The target was a DUF2187 domain-containing protein from Bacillus.

Target sequence: MDKVVTVKKGEFVHFSYRDDASLKFTGYVVSVLNNTIIVDISEDLQLKGYEEIESRQVVKHGCYEKIDMHTDKK

Starting antibody Fv, numbered sequentially along each chain: VH: EVQLVESGGGLVQPGGSLKLSCAASGFTFSKNLMNWVRQAPGKGLEWVARISSLGGVIDTYYADSVKDRFTISRDDSKNTAYLQMNNLKTEDTAVYYCARPGKKSGEPFAYWGQGTLVTVSS VL: QTVVTQEPSLTVSPGGTVTLTCGSSTGAVTTKNNANWVQQKPGQAPRGLIGSTSNRISGTPARFSGSLLGGKAALTLSGVQPEDEAEYYCLLNYLGRIVFGGGTKLTVL

Co-folded model of the target and the binder:
């Protein structure tokens, strides 16, 4: 049974990096395409200090998890 | 003044387990990144693990030498990180430090605790 | 396996200038490796000195400067003081994996 795509532009997702599954990233959806989404991970790259990874990532449907962004400070 | 306090070290036999804590006291730095680094007696520094948080999402990353034996975690309500160490080996004997970033990006090892000694010996 | 190489020891006179280097087995060190420098005095915890190749961490004396030099990260101490006698570690970032150098023991005579 195929899963229903429920993410839209501007929502946040968490996923494993294509080239190293032990690396995970959080970013916001830039585009929703038929088979994939495009995710901007610039903020997470800066936090983690990854200079050689591109800020726009293509992620297949079913390979990401939607997250809710929350502030944890006043 | 910011202080980082590691605790939970001690003497343990090979195959045993310990859980270390790293608590911040005083002024709180960003809680979005923390590293564990160890130093075997008379030796240099060795990176162990990193934990980060962005938007409430926790990510972890481990040195190959400890992967699958050590688990890093955090409790943001206590401003504390933890290192669960299982199946300890004699080569894990070291002082374990936690390190936190400074104010600027690219400074993940700005502030260090005083360390906690883990001795793995028969 | 990736190795980060530092001079084992260096000696400098008070008031002198010394440069410590940090080389990578994988090739030239660039800003993408996010070089950091850490100082450890005997019996003490380490403290951060330099991040992002050249940025002084808060509290780092101005006599410490970081740079890239000849394909290596470099820490230059100008006007060295007796209290600078310590071990200095560099570290490089390889796609999130951190590798420390073996440390340089700086002796001030």
């Amino acid at each position: 049974m195929d899963k229903v795509v429920t993410v839209k532009k501007g929502e946040f997702v968490h996923f494993s990096y294509r080239d190293d599954a032990s690396l995970k990233f959080t970013g916001y959806v830039v585009s929703v395409l038929n088979n994939t989404i495009i995710v901007d991970i610039s903020e997470d790259l800066q936090l983690k200090g990854y200079e050689e990874i591109e800020s726009r990532q293509v992620v297949k449907h079913g390979c990401y998890e939607k997250i809710d962004m929350h502030t944890d400070k006043k | 003044e910011v202080q980082l306090v590691e605790s939970g070290g001690g003497l343990v036999q090979p195959g045993g387990s310990l859980k270390l804590s790293c608590a911040a006291s005083g002024f709180t730095f960003s809680k979005n990144l923390m590293n564990w680094v160890r130093q075997a007696p008379g030796k240099g520094l060795e990176w162990v693990a990193r934990i980060s948080s962005l938007g409430g999402v926790i990510d972890t990353y481990y040195a190959d030498s400890v992967k699958d034996r050590f688990t890093i975690s955090r409790d943001d309500s206590k401003n504390t990180a933890y290192l669960q160490m299982n199946n300890l080996k004699t080569e894990d004997t070291a002082v374990y430090y936690c390190a936190r970033p400074g104010k600027k990006s690219g400074e993940p090892f700005a502030y260090w605790g005083q360390g906690t000694l883990v001795t793995v010996s028969s | 396996q990736t190795v980060v190489t530092q001079e084992p020891s260096l000696t400098v006179s008070p008031g002198g200038t010394v440069t410590l280097t940090c080389g990578s087995s994988t090739g030239a060190v660039t800003t993408k490796n996010n070089a950091n420098w850490v100082q450890q005095k005997p019996g003490q915890a380490p403290r951060g000195l330099i991040g992002s190749t050249s940025n002084r961490i808060s509290g780092t004396p101005a006599r410490f400067s970081g740079s890239l030099l000849g394909g290596k990260a470099a820490l230059t101490l100008s006007g060295v003081q007796p209290e600078d006698e310590a071990e200095y570690y560099c570290l490089l970032n390889y796609l999130g994996r951190i590798v420390f150098g073996g440390g340089t023991k700086l002796t001030v005579l």

All structures and binding outcomes here were predicted by computation, and none was measured.

The first trial combined heavy Ser53→Asp and Gly55→His. The variant outperformed the start in silico and became the running best. The start had no reliable placement on the target, but heavy His55 in CDR-H2 now lay against target Phe12, Glu43 and Met69 and hydrogen-bonded to Glu43. A polar ring plausibly suited this partly greasy, partly acidic patch. Heavy Asp53 made no lasting contact, though neither change was tested alone.

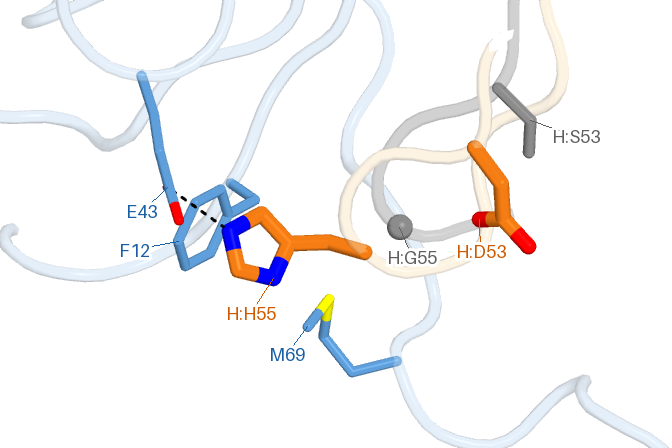
Heavy Gly55→His and Ser53→Asp with target Phe12, Glu43 and Met69, showing old side chains in gray, new ones in orange and target residues in blue. Only one of the repeated predictions is pictured each time, with dashes for its possible hydrogen bonds; the discussion ignores those that don't recur across predictions.

Heavy Leu54→Asp and Val57→Pro came next, and predicted affinity decreased sharply. In the running best, heavy Leu54 rested on target Thr26, Glu43, Asp44 and Leu47, and heavy Val57 on target His14 and Ile67. The variant could not be placed reliably. Aspartate may have been repelled by the target's acids, and proline may have distorted the loop.

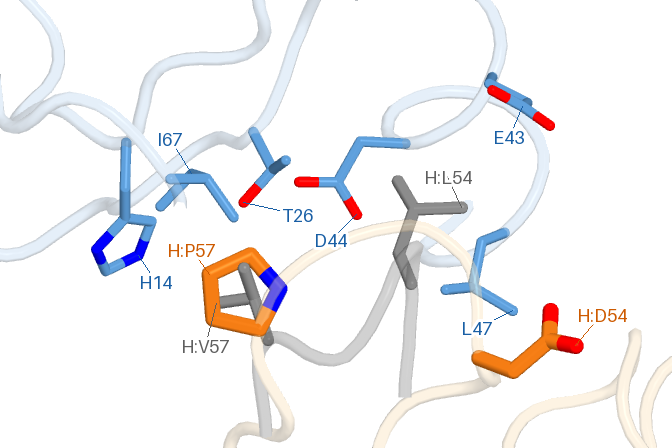
Heavy Leu54→Asp and Val57→Pro overlaid on the earlier pose, with target His14, Thr26, Glu43, Asp44, Leu47 and Ile67.

The third trial, heavy Leu54→Asn, Gly56→Leu and Asp59→Met, gave a far poorer predicted binder. No dependable binding arrangement emerged. Heavy Gly56 had made no persistent contact, but heavy Asp59 had hydrogen-bonded to target His14 and formed a salt bridge with target Lys48. Methionine could not replace that charge pairing, although the other changes may also have mattered.

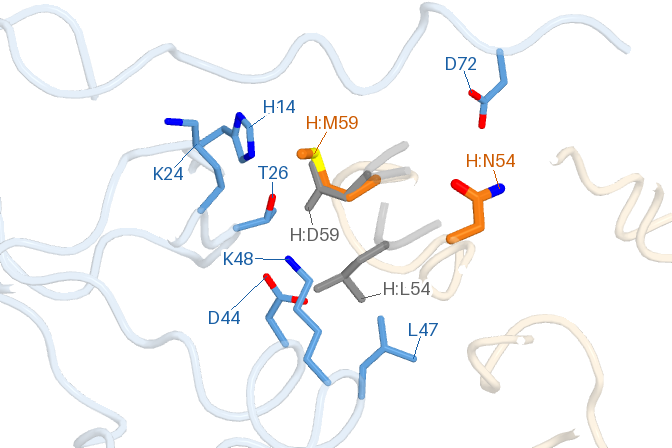
Heavy Asp59→Met and Leu54→Asn overlaid on the earlier pose, with target His14, Thr26, Asp44, Leu47 and Lys48.

With heavy His55→Trp, heavy Val57→Phe and light Leu95→Tyr, the design was far inferior by the score. Its position on the target became uncertain. Larger rings may have crowded the patches that heavy His55 and Val57 had occupied, around target Phe12 and His14. Light Leu95 in CDR-L3 had only grazed target Asp20, Leu23 and Tyr50.

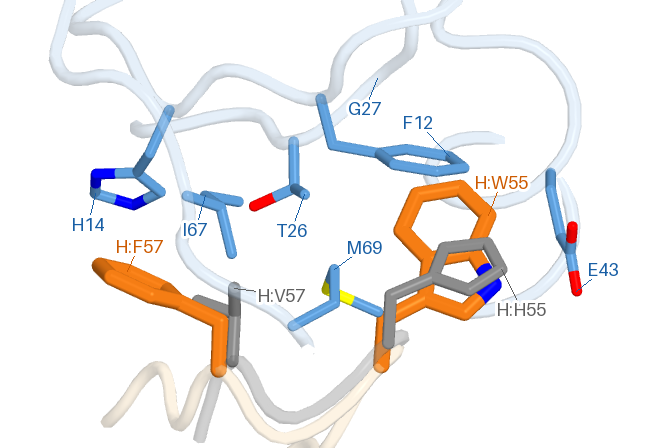
Heavy His55→Trp and Val57→Phe with target Phe12, His14, Glu43, Ile67 and Met69.

Heavy Ser105→Arg, in CDR-H3, left predicted affinity about the same and was not kept. Like serine, arginine lay against target Gln46, and it added a salt bridge to target Glu51. The cost of taking the charges out of water may have offset their attraction.

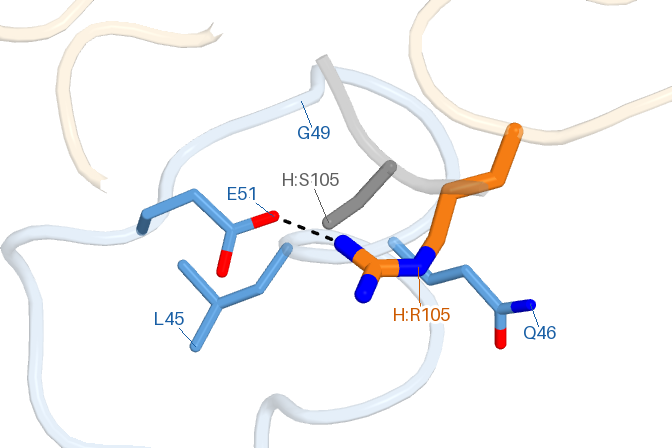
Heavy Ser105→Arg with target Leu45, Gln46, Gly49 and Glu51.

Heavy Asn32→Tyr, in CDR-H1, made a better predicted binder and was carried forward. Both side chains merely brushed target Leu47, so the contacts did not explain the gain.

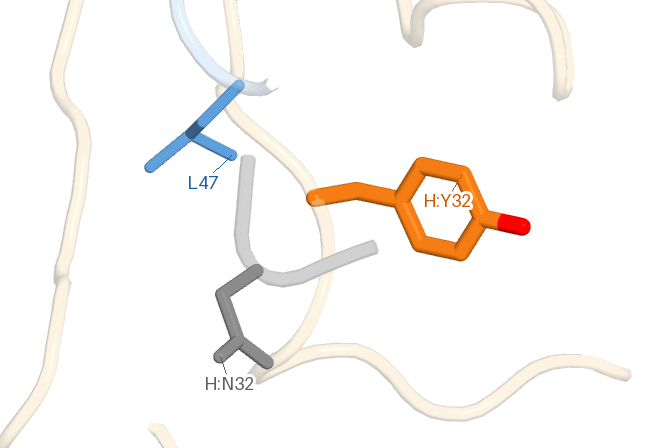
Heavy Asn32→Tyr with target Leu47.

The seventh trial joined heavy Asp59→Glu, heavy Ser105→Glu and light Asn34→Ser, and it underperformed the running best by a wide margin in silico. Heavy Glu59 kept the salt bridge to target Lys48 and stayed near the like charge of target Asp44, but lost the hydrogen bond to target His14. The longer acid perhaps fitted less well. Heavy Glu105 settled against target Gln46 and light Ser34 hydrogen-bonded to target Glu51, firmer contacts than before that did not rescue the combination.

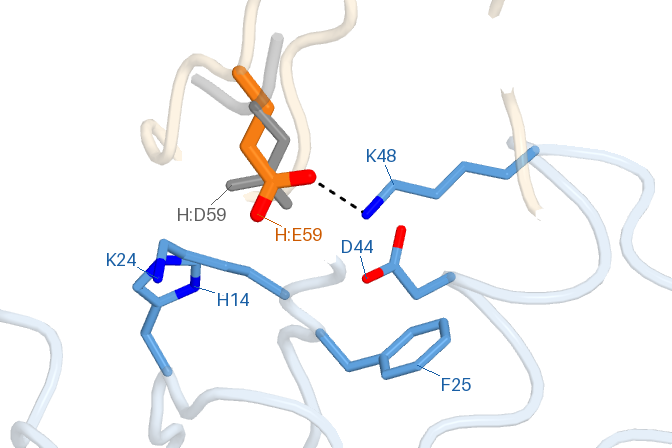
Heavy Asp59→Glu with target His14, Lys24, Asp44 and Lys48.

After heavy Leu54→Arg and light Gly96→Ile, predicted affinity decreased. Heavy Arg54 formed salt bridges with target Glu43 and Asp44 but lacked leucine's contact with target Thr26, and heavy His55 lost its hydrogen bond to Glu43. Light Ile96 reached target Ser22 and Leu23, where glycine had only skimmed target Tyr50. Hydrogen bonds also appeared from heavy Tyr61 to the target Lys24 backbone and from the light Leu95 backbone to target Tyr50. The disturbance in CDR-H2 may have outweighed these additions.

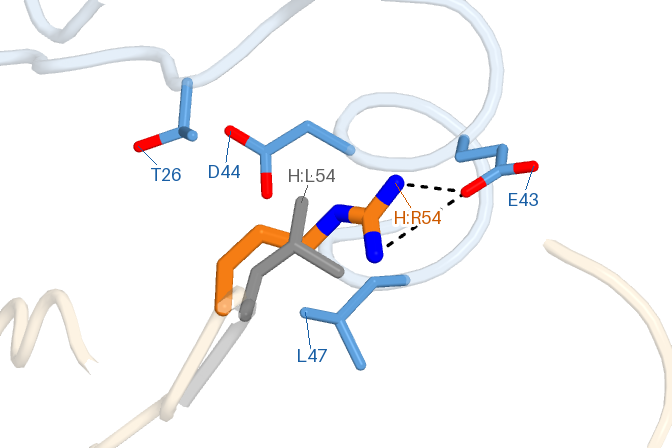
Heavy Leu54→Arg with target Thr26, Glu43, Asp44 and Leu47.

Heavy Leu33→Phe alone was far inferior by the score. This CDR-H1 leucine had nestled against target Leu47 and Lys48, whereas the variant had no trustworthy placement. The space probably could not accept a larger, rigid ring.

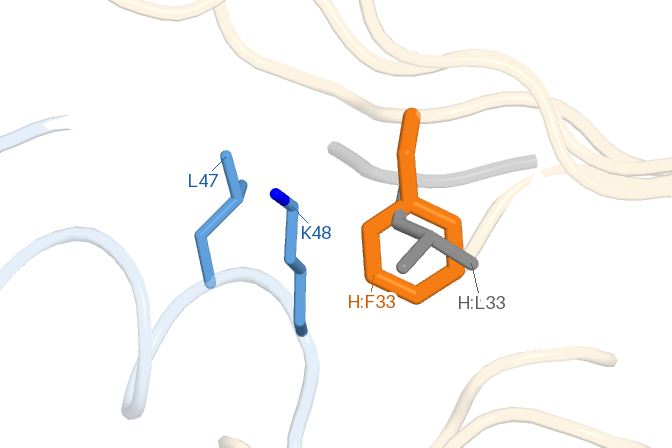
Heavy Leu33→Phe with target Leu47 and Lys48.

Pairing heavy Ser52→Asp with light Leu95→Phe produced a much poorer predicted binder. Heavy Asp52 traded serine's contact with target Leu47 for a salt bridge to target Lys48, while heavy Asp59 stopped packing against that lysine, suggesting that the acids competed. Light residue 95 shifted from target Glu52 and Ile53 to target Tyr17 and Leu23, and its share of the loss could not be separated.

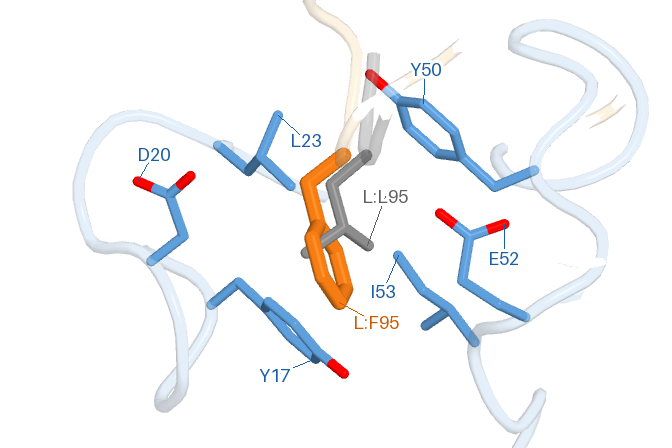
Light Leu95→Phe with target Tyr17, Leu23, Glu52 and Ile53.

The eleventh trial introduced heavy Lys31→Glu and Leu33→Asp, and predicted affinity decreased steeply. Heavy residue 31 hardly reached target Leu47 in either form. Heavy Asp33 still met Leu47 but no longer target Lys48, despite their opposite charges, and heavy Ser52 lost its contact with Leu47. A short, charged side chain was probably a poor substitute for leucine's hydrophobic surface.

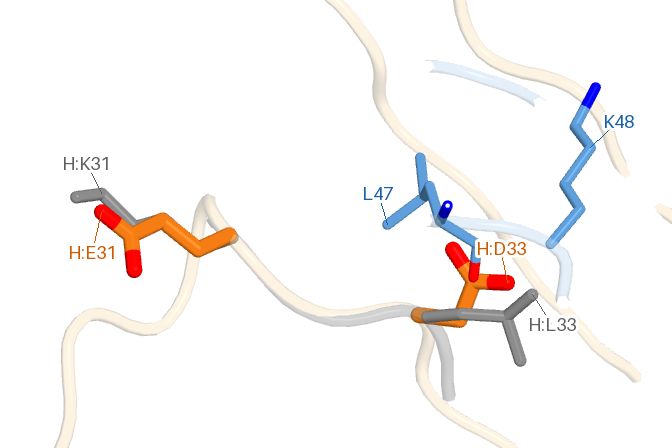
Heavy Leu33→Asp and Lys31→Glu with target Leu47 and Lys48.

On its own, heavy Asp59→Val greatly underperformed in silico. Valine could supply neither the hydrogen bond to target His14 nor the salt bridge to target Lys48, and no convincing complex was predicted. Those interactions apparently mattered more than any repulsion from nearby target Asp44.

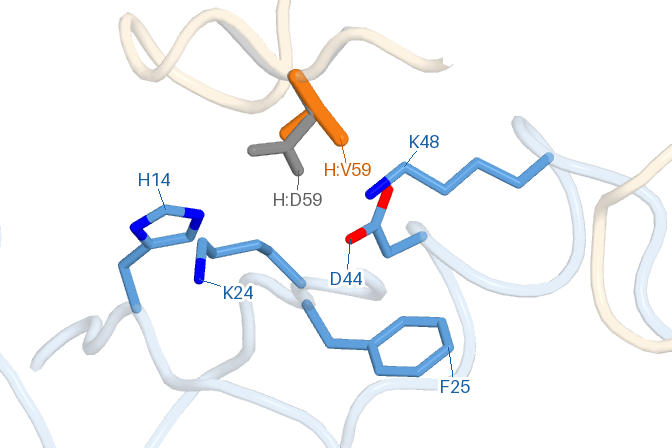
Heavy Asp59→Val overlaid on the earlier pose, with target His14, Asp44 and Lys48.

Heavy Ser105→Arg together with light Asn34→Ile was superior by the score and became the running best. Serine had by then only brushed the target, whereas heavy Arg105 hydrogen-bonded to target Gln46 and the Tyr50 backbone and lay along Gly49, Tyr50 and Glu51. In CDR-L1, light Ile34 pressed against target Glu51, which asparagine had scarcely reached. Since arginine alone had been neutral, the gain may have depended on light Ile34 or on the heavy Tyr32 acquired in between.

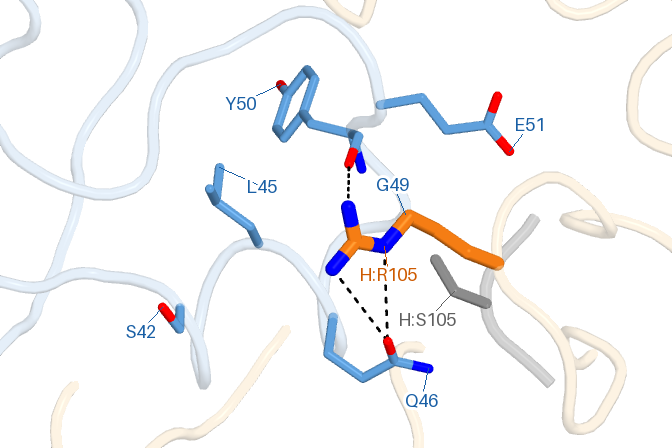
Heavy Ser105→Arg with target Gln46, Gly49, Tyr50 and Glu51.

With heavy Arg105→Val, light Lys32→Ala and light Gly96→Val, predicted affinity increased, and all three changes were kept. Heavy Val105 gave up arginine's hydrogen bonds but still covered target Gln46, Gly49 and Glu51, while light residue 32 stayed at the fringe of target Glu52. Light Val96 added packing against target Ser22 and Leu23, a plausible but unisolated source of the gain. Heavy Tyr61 gained a hydrogen bond to the target Lys24 backbone, and light Ile34 met target Tyr50. Light Thr31 hydrogen-bonded to target Glu52 as light Leu95 left it.

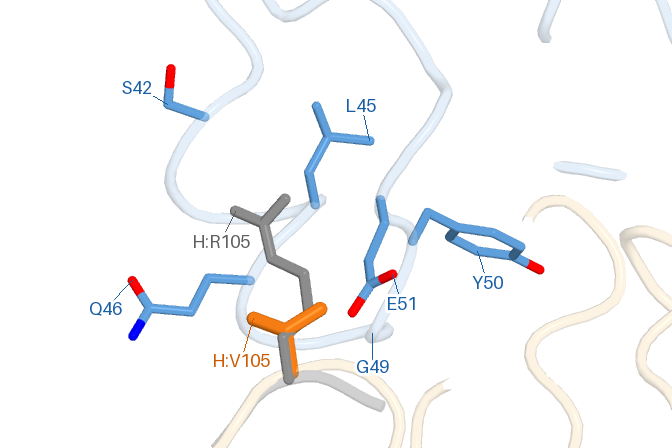
Heavy Arg105→Val with target Gln46, Gly49, Tyr50 and Glu51.

Heavy Val105→Gly and light Ala32→Arg came out roughly level by the score, so the running best stood. Glycine kept only glancing contact with target Gln46 and Gly49. Light Arg32 gained a salt bridge to target Glu52 and a hydrogen bond to its backbone, and light Ile34 regained target Glu51. Gains and losses may have cancelled, or both may have been small.

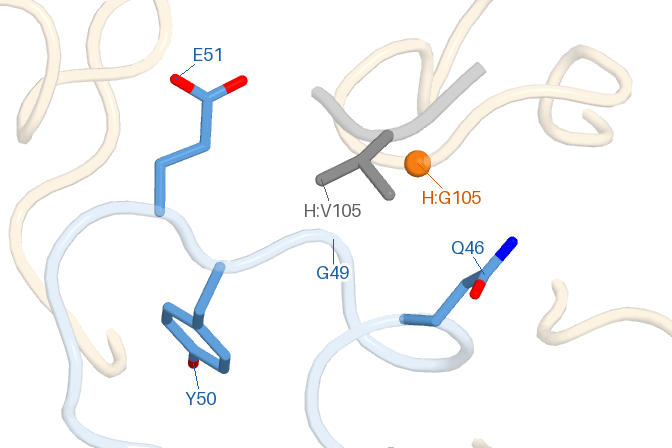
Heavy Val105→Gly with target Gln46, Gly49, Tyr50 and Glu51.

Heavy Leu54→Tyr with light Leu95→Phe gave a poorer predicted binder. Tyrosine kept leucine's partners and hydrogen-bonded to target Glu43, but heavy His55 lost its hold on that residue and on target Phe12. As with arginine, a larger side chain may have displaced its neighbor. Light Phe95 retained leucine's contacts and added target Asp19 and Asp20, unpromising partners for a nonpolar ring.

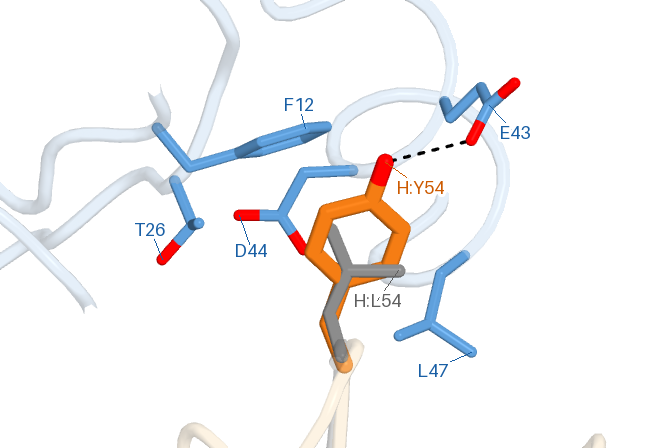
Heavy Leu54→Tyr with target Phe12, Thr26, Glu43, Asp44 and Leu47.

The best design overall came from the fourteenth trial and was a far better predicted binder than the start, with a confidently modelled interface. It carried heavy Asn32→Tyr, Ser53→Asp, Gly55→His and Ser105→Val, and light Lys32→Ala, Asn34→Ile and Gly96→Val.

Final sequence: VH: EVQLVESGGGLVQPGGSLKLSCAASGFTFSKYLMNWVRQAPGKGLEWVARISDLHGVIDTYYADSVKDRFTISRDDSKNTAYLQMNNLKTEDTAVYYCARPGKKVGEPFAYWGQGTLVTVSS VL: QTVVTQEPSLTVSPGGTVTLTCGSSTGAVTTANIANWVQQKPGQAPRGLIGSTSNRISGTPARFSGSLLGGKAALTLSGVQPEDEAEYYCLLNYLVRIVFGGGTKLTVL

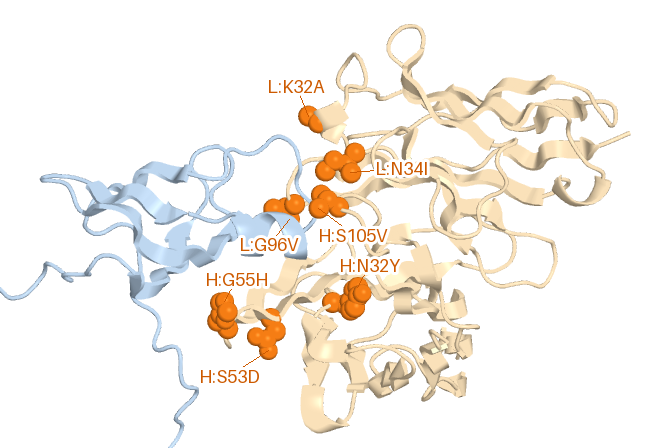
The final complex, with the target in pale blue, the binder in pale orange and side chains that differ from the start as orange spheres.

Against this target, the predictions favored an interface built around CDR-H2: a leucine at heavy 54 over target Thr26 and Leu47, a histidine at heavy 55 bonded to target Glu43, and a short acid at heavy 59 between target His14 and Lys48. Compact heavy Ser52 and Val57 and aliphatic heavy Leu33 completed that surface, and tyrosine was preferred to asparagine at heavy 32 for no evident reason. On the light chain, the favored design set aliphatic Ile34, Leu95 and Val96 against the patch formed by target Tyr50, Tyr17 and Leu23. Heavy 105 appeared tolerant of quite different side chains.

The clearest things to avoid, each tested alone, were phenylalanine at heavy 33 and valine in place of the acid at heavy 59. Combined changes also argued against acids at heavy 33 or 52, charged, polar or bulkier residues at heavy 54, and large rings at heavy 55 and 57. No variant improved by adding a salt bridge, and the predictions instead favored modest side chains that added packing while leaving the CDR-H2 hydrogen bonds intact.